Interviewer: The target is RNA 2',3'-cyclic phosphodiesterase from Pyrobaculum: MSLVRSFIAVDIESPDVIKKIEEVQREVLRLGLDIKLVERENLHITLRFLGEIPQSRVDSIIKALASVKFNKFMIKLAELGVFPDLSRPRVLWIGVSQGAEELTKLANIVRETVDKYAEHKEDREFTPHLTIGRIKSGQNAHKLREFVQRYKGVEFGVVAVEKVKLKRSVLTPRGPIYSDLFVLHLT

The starting design is a 91-residue minibinder: MSRRNGPRRYTVRAERRPGRLRVRLFDEDGLLAIKDIDGDPFDKRVIANAVFSLLLDEEEDENDPLAVHKAVKRGETEATLSDGDTVVLDL

Modelled complex:
Amino acid sequence: MSLVRSFIAVDIESPDVIKKIEEVQREVLRLGLDIKLVERENLHITLRFLGEIPQSRVDSIIKALASVKFNKFMIKLAELGVFPDLSRPRVLWIGVSQGAEELTKLANIVRETVDKYAEHKEDREFTPHLTIGRIKSGQNAHKLREFVQRYKGVEFGVVAVEKVKLKRSVLTPRGPIYSDLFVLHLT
Amino acid sequence: MSRRNGPRRYTVRAERRPGRLRVRLFDEDGLLAIKDIDGDPFDKRVIANAVFSLLLDEEEDENDPLAVHKAVKRGETEATLSDGDTVVLDL
Repeated sequence: MSLVRSFIAVDIESPDVIKKIEEVQREVLRLGLDIKLVERENLHITLRFLGEIPQSRVDSIIKALASVKFNKFMIKLAELGVFPDLSRPRVLWIGVSQGAEELTKLANIVRETVDKYAEHKEDREFTPHLTIGRIKSGQNAHKLREFVQRYKGVEFGVVAVEKVKLKRSVLTPRGPIYSDLFVLHLT
Repeated sequence: MSRRNGPRRYTVRAERRPGRLRVRLFDEDGLLAIKDIDGDPFDKRVIANAVFSLLLDEEEDENDPLAVHKAVKRGETEATLSDGDTVVLDL
């Protein structure tokens, strides 16, 4: 198949922050939820999801991304949230409490740079979040309200945003496998 | 600019029963997915959550399901996905 399922993202690579994320993941498992956790090597914040696109378009996007200039910055990861809401939670995520404005500026520049090679312009609001698990059924899901509340005000750490990656996604029965197609180093 | 044979059109349809909602996803070739949700089948939030779940099971990225969720809550009849495909909301 000539299509490449791809997205543009910032990976979470700080070992100390990953360790704290994994502690939360272990605690949520203890609630008995039917949840698929995001593996440490897959932790990321998506800036632009592209879907399945032809390799020639991937090549064009790489060339466009290579011209982007943006200074490194810091973000603070904090608190838990769910999508779409706590009555039917399906995605458990960590929020961005500081540096969200700068991350949004980066997401907008990335989108403006690549959207002419996409099927349409991404003009939907950027909602910065770090997915840590996907809830597969309603099993014990009612326990998430109290769990999420326990993390109000809780910080997971500060990470440097130093790279923007174009990533390939290959869906398998065991979950997605990601690989890097291109790495943009911020200045 | 087409990935396959041009952008795809999908349709989401709703079937309502007391206290329960079924949403179904179709492409041009037929039925792709079904999701059953307990709740008031006329409540926009229940409908939006059902559609979110229906689409999330077909995607790894939650941004498209979230955008469609918002479109349902706003009463829109159609949404465009990140890859240019269209979802018709026949709810």

Where does it sit?

Designer: Across target strands and neighbouring loops. The binder's first helix lies against the target's stretch from Phe83 to Val91. The following loop and second helix reach the target's Phe49, His129 and Thr131, and its positively charged Arg5, Arg124 and Arg134. Every structure and outcome here is predicted, with no measurements behind it. Each step alters the working design, meaning the best so far.

Interviewer: Does Asp61Pro + Leu66Ile bind more strongly than the starting design?

Designer: No, predicted binding weakens sharply. Originally, the binder's loop residue Asp61 rests against target Phe49, and its Leu66 against target Phe83. The variant has no reliable placement. Proline may restrict the loop unfavourably, but its effect cannot be separated from the isoleucine's.

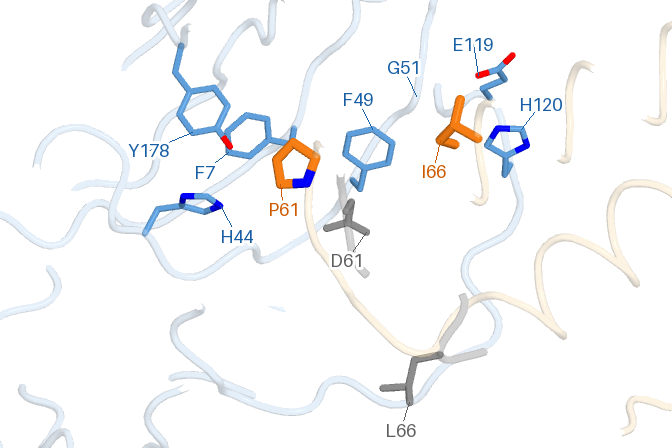
Asp61Pro + Leu66Ile, with old side chains gray, new ones orange, and target residues, including Phe49 and His120, blue. Throughout, dashed lines are the polar contacts of just the one model drawn; a bond that most other predictions lack is treated as absent in the text.

Interviewer: Would Phe52Leu + Leu81Phe be a stronger or a weaker candidate?

Designer: Much weaker, the prediction suggests. Phe52, on the binder's first helix, nestles among target Phe83, Pro84, Arg90 and Val91, while binder Leu81 makes a backbone hydrogen bond to target His120. No dependable complex emerges afterwards. Leucine may fill the aromatic ring's space poorly, though either mutation could be responsible.

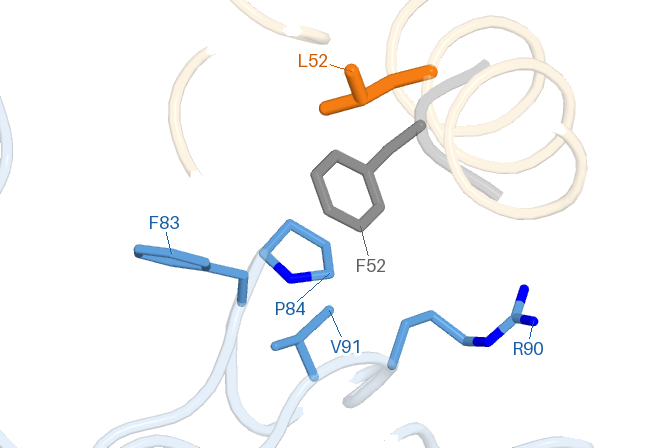
Phe52Leu laid onto the earlier pose, with target Phe83, Pro84, Arg90 and Val91.

Interviewer: What's the verdict on Arg45Gln + Glu62Asp?

Designer: Unfavourable, with weaker predicted binding. Binder position 45, on the first helix, trades a salt bridge with target Asp85 for a hydrogen bond. On the second helix, Asp62 keeps glutamate's hydrogen bonds to target His129 and Thr131 and its salt bridge with Arg134, but the shorter chain stops packing against Phe83 and His129. Either loss could matter.

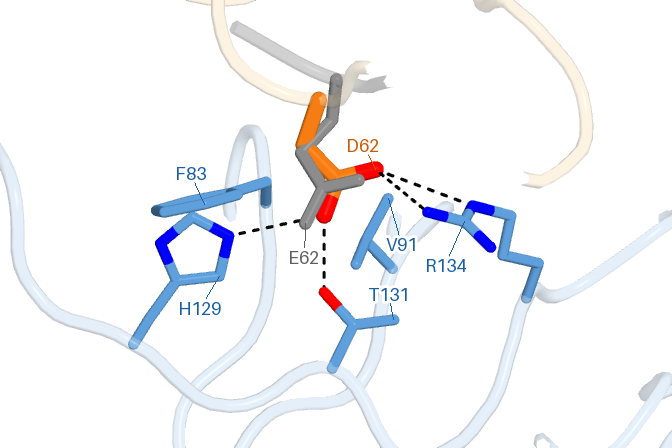
Glu62Asp with target Phe83, His129, Thr131 and Arg134.

Interviewer: Does Arg45Glu + His69Ala strengthen binding?

Designer: No, modelled binding weakens. The salt bridge to target Asp85 disappears, as expected when a base becomes an acid. On the binder's second helix, alanine gives up histidine's contact with target Pro84. Binder Glu60 also loses its links to target Arg5 and Ser169.

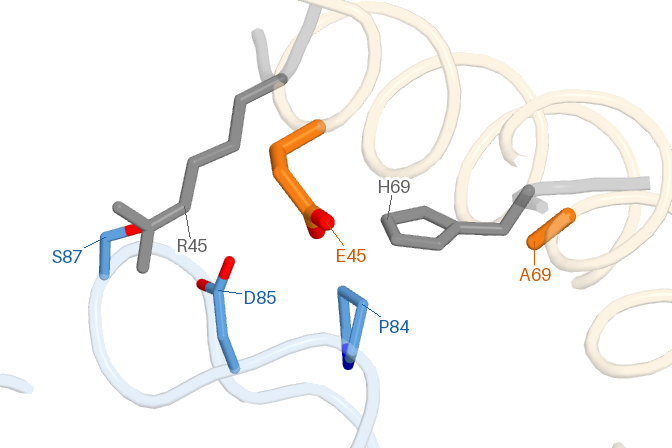
Arg45Glu + His69Ala with target Pro84, Asp85 and Ser87.

Interviewer: Would Glu62Arg + Asp64Glu be stronger or weaker?

Designer: Far weaker, as predicted, and its position becomes uncertain. The binder's Glu62 and Asp64 normally pair with target Arg134 and Arg124, respectively. Glu64 keeps its charge, whereas Arg62 would bring positive charge towards an arginine. Repulsion is a plausible inference, although the pair does not isolate it.

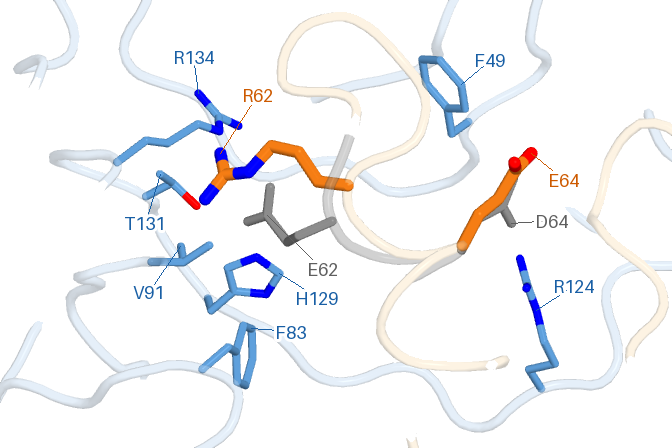
Glu62Arg + Asp64Glu laid onto the earlier pose, with target Arg124, His129 and Arg134.

Interviewer: What's the verdict on Arg3Gln + Ser53Trp?

Designer: Unfavourable: computed binding falls. Binder Arg3 only grazes the target, and glutamine makes no lasting contact. On the first helix, Ser53 hydrogen-bonds to target Arg90. Tryptophan instead bonds to the target's Arg88 backbone and spreads over Pro89, Arg90 and Ile135 through Ser137. The binder shifts, losing packing between its Leu56 and target Val91, and its Glu62 and target His129. The added bulk may cost more than it gains.

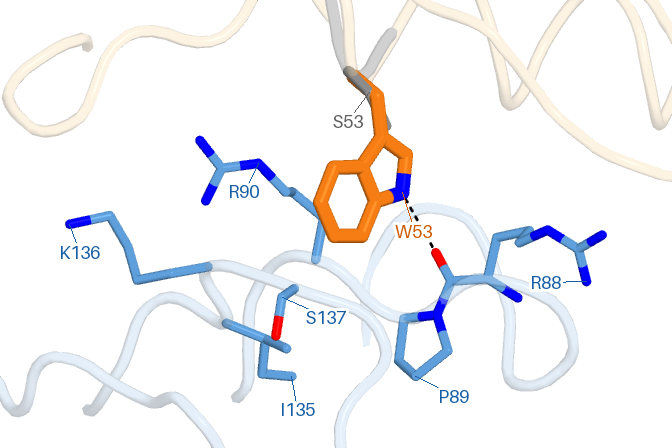
Ser53Trp with target Arg88, Pro89, Arg90 and Lys136.

Interviewer: Does Ile37Glu + Glu62Gln bring stronger binding?

Designer: No, predicted binding drops steeply, leaving no trustworthy arrangement. Ile37, on the binder's third strand, ordinarily leans on target Arg88. An acid might seem to suit that neighbour, but it replaces a nonpolar surface. Meanwhile, glutamine at 62 keeps glutamate's size without the charge that pairs with target Arg134.

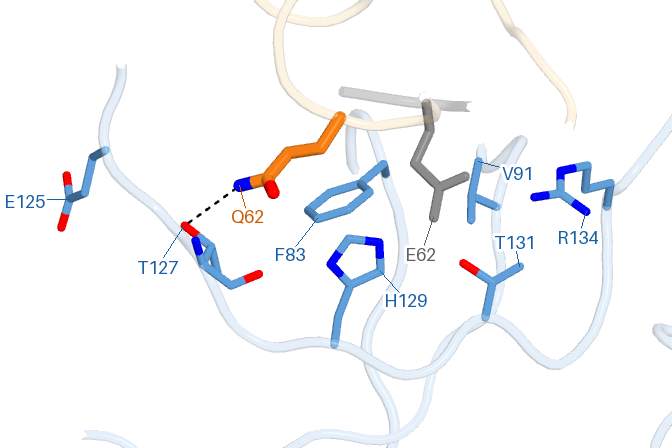
Glu62Gln with target His129, Thr131 and Arg134.

Interviewer: Would Asp38Glu + Phe52Tyr make a stronger or a weaker candidate?

Designer: A much weaker one, by prediction, with no settled placement. Binder Asp38 holds target Arg88 through a backbone hydrogen bond, which glutamate could in principle retain. That casts suspicion on tyrosine's hydroxyl, which may fit poorly near target Phe83 and Val91.

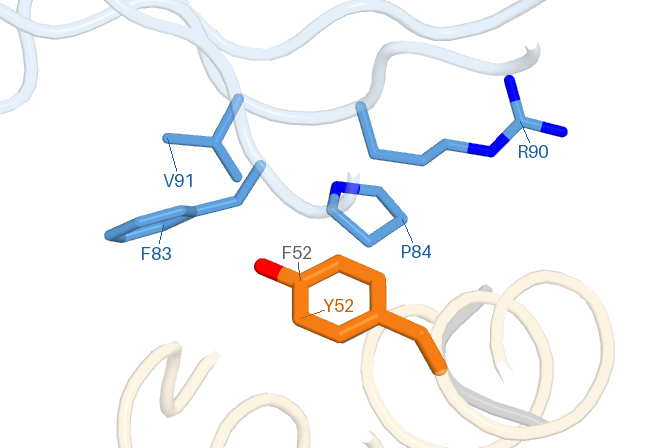
Phe52Tyr with target Phe83, Pro84, Arg90 and Val91.

Interviewer: What's the verdict on Glu60Leu + Leu81Ile?

Designer: Very unfavourable for predicted binding. In the working design, loop residue Glu60 forms a salt bridge with the target's Arg5, hydrogen-bonds to its Ser169 and also contacts its Phe49 and Arg134. Leucine's side chain cannot make polar bonds. However, binder strand position 81 changes too, and the resulting complex is too uncertain to assign blame.

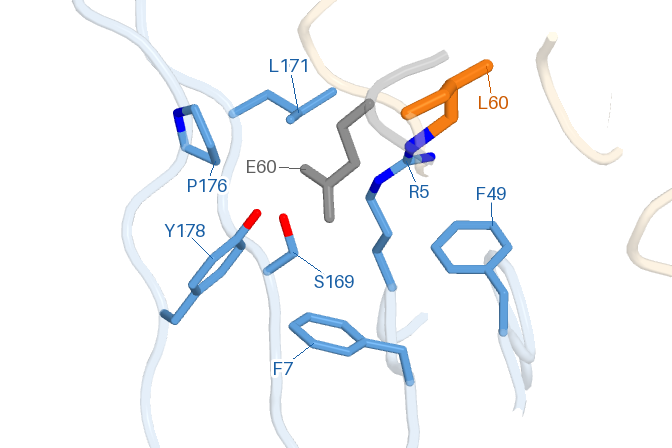
Glu60Leu with target Arg5, Phe49 and Ser169.

Interviewer: Does Phe52Asn + His69Met improve on the working design?

Designer: No, binding is expected to be far weaker. Both original residues touch target Pro84, and the variant cannot be placed convincingly. Small, polar asparagine is probably a poor substitute for a ring on this largely nonpolar patch.

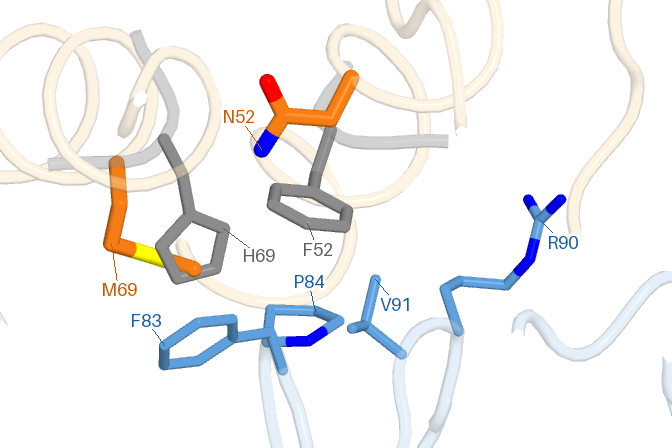
Phe52Asn + His69Met laid onto the earlier pose, with target Phe83, Pro84 and Val91.

Interviewer: Would Asn49Gln + Glu58Gln be stronger or weaker?

Designer: Stronger, the prediction suggests, and this becomes the working design. On the binder's first helix, Gln49 keeps asparagine's hydrogen bonds to target Asp85 and Ser87 and also bonds to Arg88, perhaps through its longer reach. Position 58 has no persistent contact either way, though removing its charge could contribute. Elsewhere, binder Ser82 gains contacts with target Phe49 and Arg124, and binder Glu60 exchanges target Arg5 and Ser169 for Lys136.

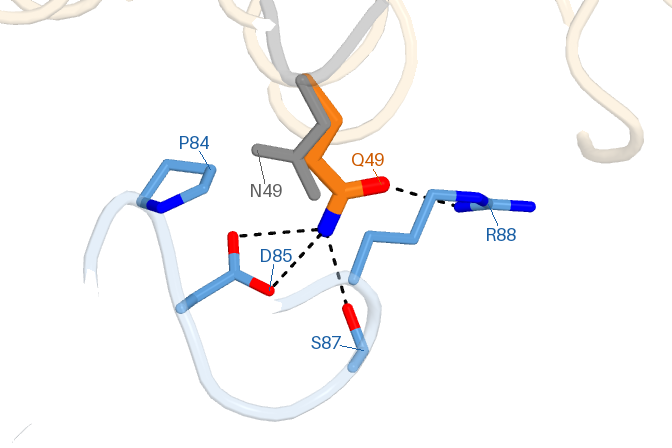
Asn49Gln with target Asp85, Ser87 and Arg88.

Interviewer: What's the verdict on Ser53Ala + Pro65Ala?

Designer: Very favourable: predicted binding improves greatly, and both mutations carry forward. Binder Ala53 packs against target Arg90 where serine made a hydrogen bond. Position 65 makes no sustained contact before or after. Both sit in helices, which alanine generally favours more than serine or proline does, so steadier helices may explain the gain. Binder Glu59 and Glu60 lose salt bridges, while Glu59 gains a backbone hydrogen bond to target Arg5 and packing with target Leu171.

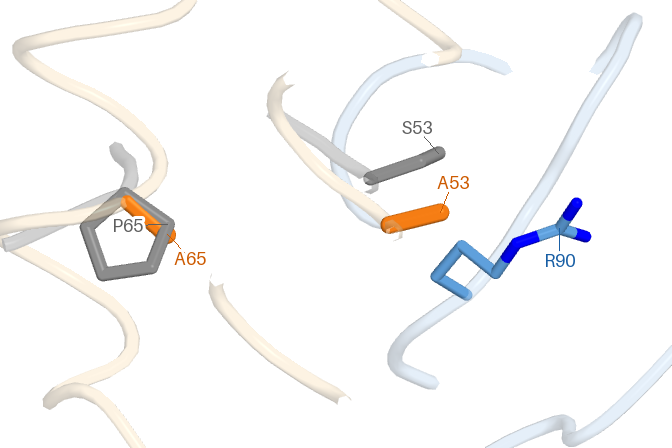
Ser53Ala + Pro65Ala with target Arg90.

Interviewer: Does Glu62Ser + Ala67Tyr bind more strongly than that design?

Designer: No, computed binding weakens. Serine only brushes target Val91 and His129, giving up glutamate's bonds to His129, Thr131 and Arg134. Binder Tyr67 lies against target Arg124, as alanine does. The lost polar network seems the likelier cause.

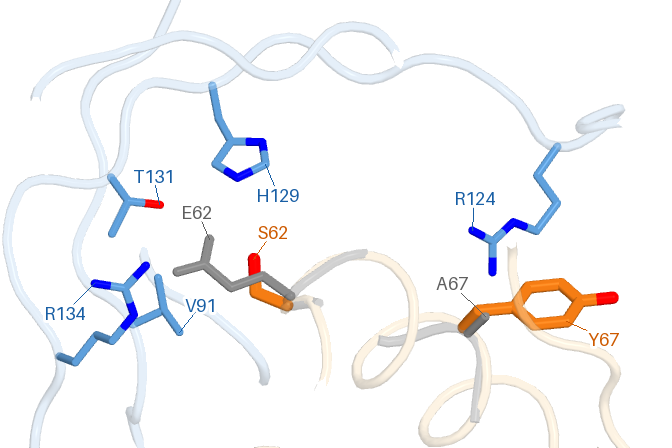
Glu62Ser + Ala67Tyr with target Arg124, His129, Thr131 and Arg134.

Interviewer: Would Leu66Met + Thr80Lys be stronger or weaker?

Designer: Neither; it is predicted to be about equivalent, so the working design stays. Binder Met66 keeps leucine's contact with target Phe83 and extends to Pro84. Position 80, on the binder's fourth strand, merely skims the target with either side chain.

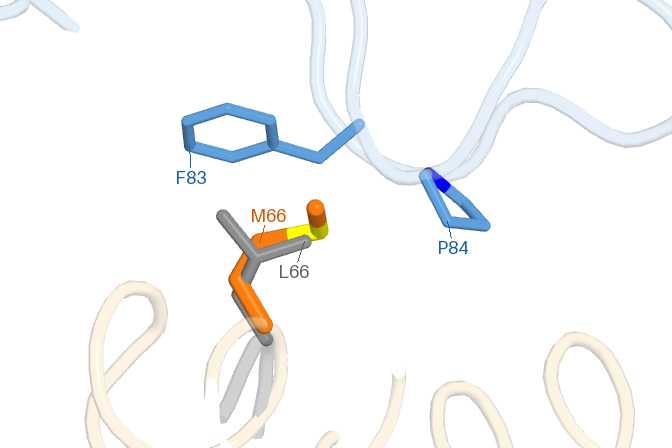
Leu66Met with target Phe83 and Pro84.

Interviewer: What's the verdict on Gln49Glu + Phe52Trp?

Designer: Unfavourable, with far weaker predicted binding and no reliable pose. Binder Gln49 hydrogen-bonds to target Asp85, so glutamate would put acid beside acid. Tryptophan may also be too large for phenylalanine's place by target Phe83 and Val91. Either could disrupt the fit.

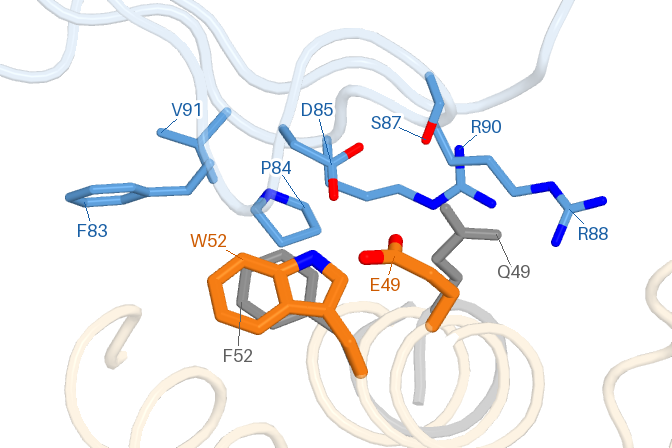
Gln49Glu + Phe52Trp with target Phe83, Asp85, Arg88 and Val91.

Interviewer: Does Arg4His + Asp61Met strengthen binding?

Designer: No, modelled binding weakens greatly. Binder position 4 lets go of target Leu3, while Met61 still touches target Phe49. Although new contacts form nearby, binder Phe52 loses target Val91, and binder Glu62 loses its hydrogen bond to target His129. The damage may therefore be indirect.

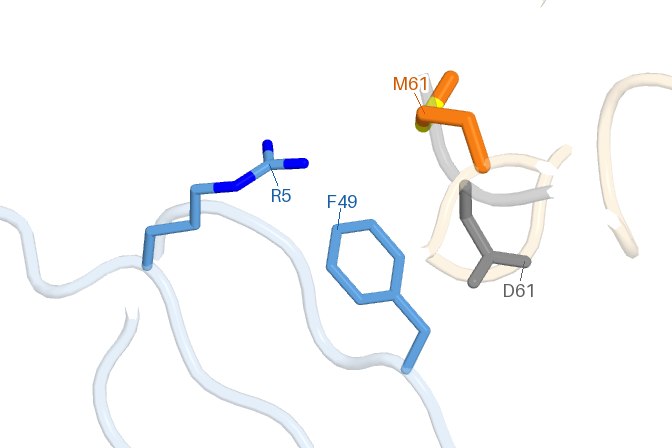
Asp61Met with target Arg5 and Phe49.

Interviewer: Would Leu56Ile + Asp85Asn, meaning the binder's own Asp85, be stronger or weaker?

Designer: Stronger, by prediction, and both join the working design. Leu56, on the binder's first helix, by now hardly reaches target Arg90 and Val91. Isoleucine, which branches closer to the backbone, packs against that valine. This is a plausible source of the gain, although binder position 85, without steady target contact, also loses a charge.

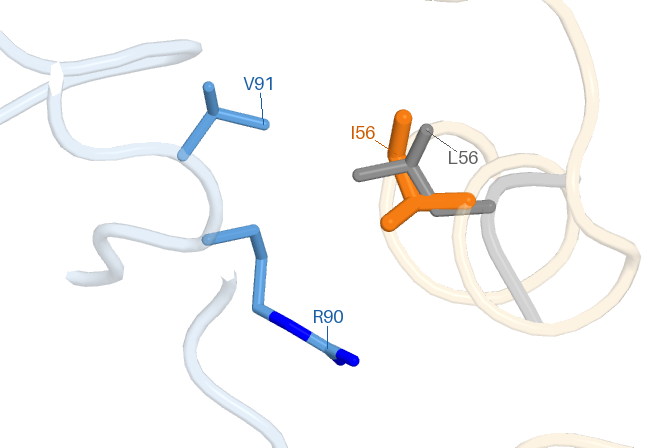
Leu56Ile with target Arg90 and Val91.

Interviewer: What's the verdict on Phe52Ser + His69Tyr?

Designer: Strongly unfavourable in the prediction, with no dependable placement. Serine presumably cannot replace the ring's packing across target Phe83, Pro84, Arg90 and Val91. Whether tyrosine could take over histidine's contact with Pro84 remains unresolved.

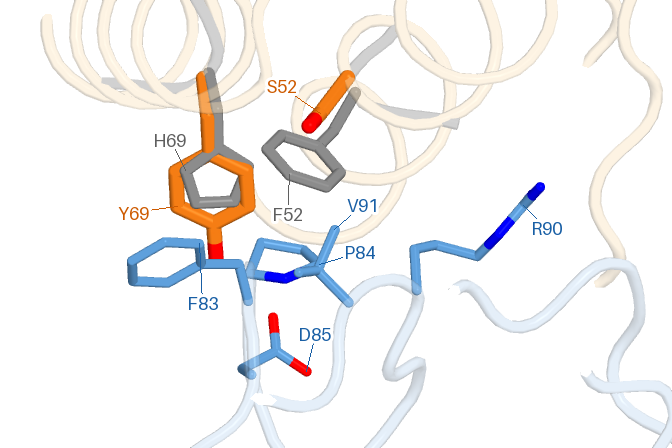
Phe52Ser + His69Tyr laid onto the earlier pose, with target Phe83, Pro84, Arg90 and Val91.

Interviewer: Which design is best overall?

Designer: The one carrying Asn49Gln + Ser53Ala + Leu56Ile + Glu58Gln + Pro65Ala + Asp85Asn. It is predicted to bind far better than the start, with a confidently modelled interface.

Its sequence is: MSRRNGPRRYTVRAERRPGRLRVRLFDEDGLLAIKDIDGDPFDKRVIAQAVFALLIDQEEDENDALAVHKAVKRGETEATLSDGNTVVLDL

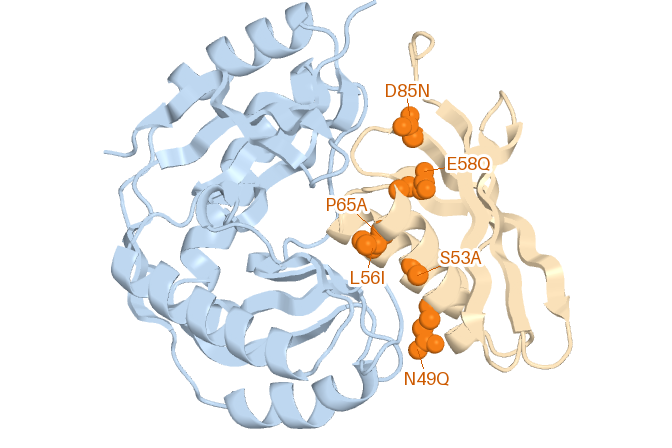
The final complex, with the target pale blue, the binder pale orange and side chains that differ from the start as orange spheres.

Interviewer: What does this target want from a binder?

Designer: The predictions favour phenylalanine at binder position 52, against target Phe83, Pro84, Arg90 and Val91, and glutamate at 62, with the length and charge to engage target His129, Thr131 and Arg134. Every variant replacing either fares worse, though the mutations all come in pairs, so individual roles are inferred.

Around these, they favour a neutral hydrogen-bonding glutamine at 49 beside target Asp85, a small alanine at 53 against target Arg90, and isoleucine at 56 on target Val91. Their companions, binder Gln58, Ala65 and Asn85, may share the credit. Binder position 66 appears to accept leucine or methionine.

They argue against resizing or adding polarity to the ring at 52, shortening, neutralising or reversing the acid at 62, putting an acid at 49, crowding position 53, and swapping the loop acids at 60 and 61 for nonpolar residues.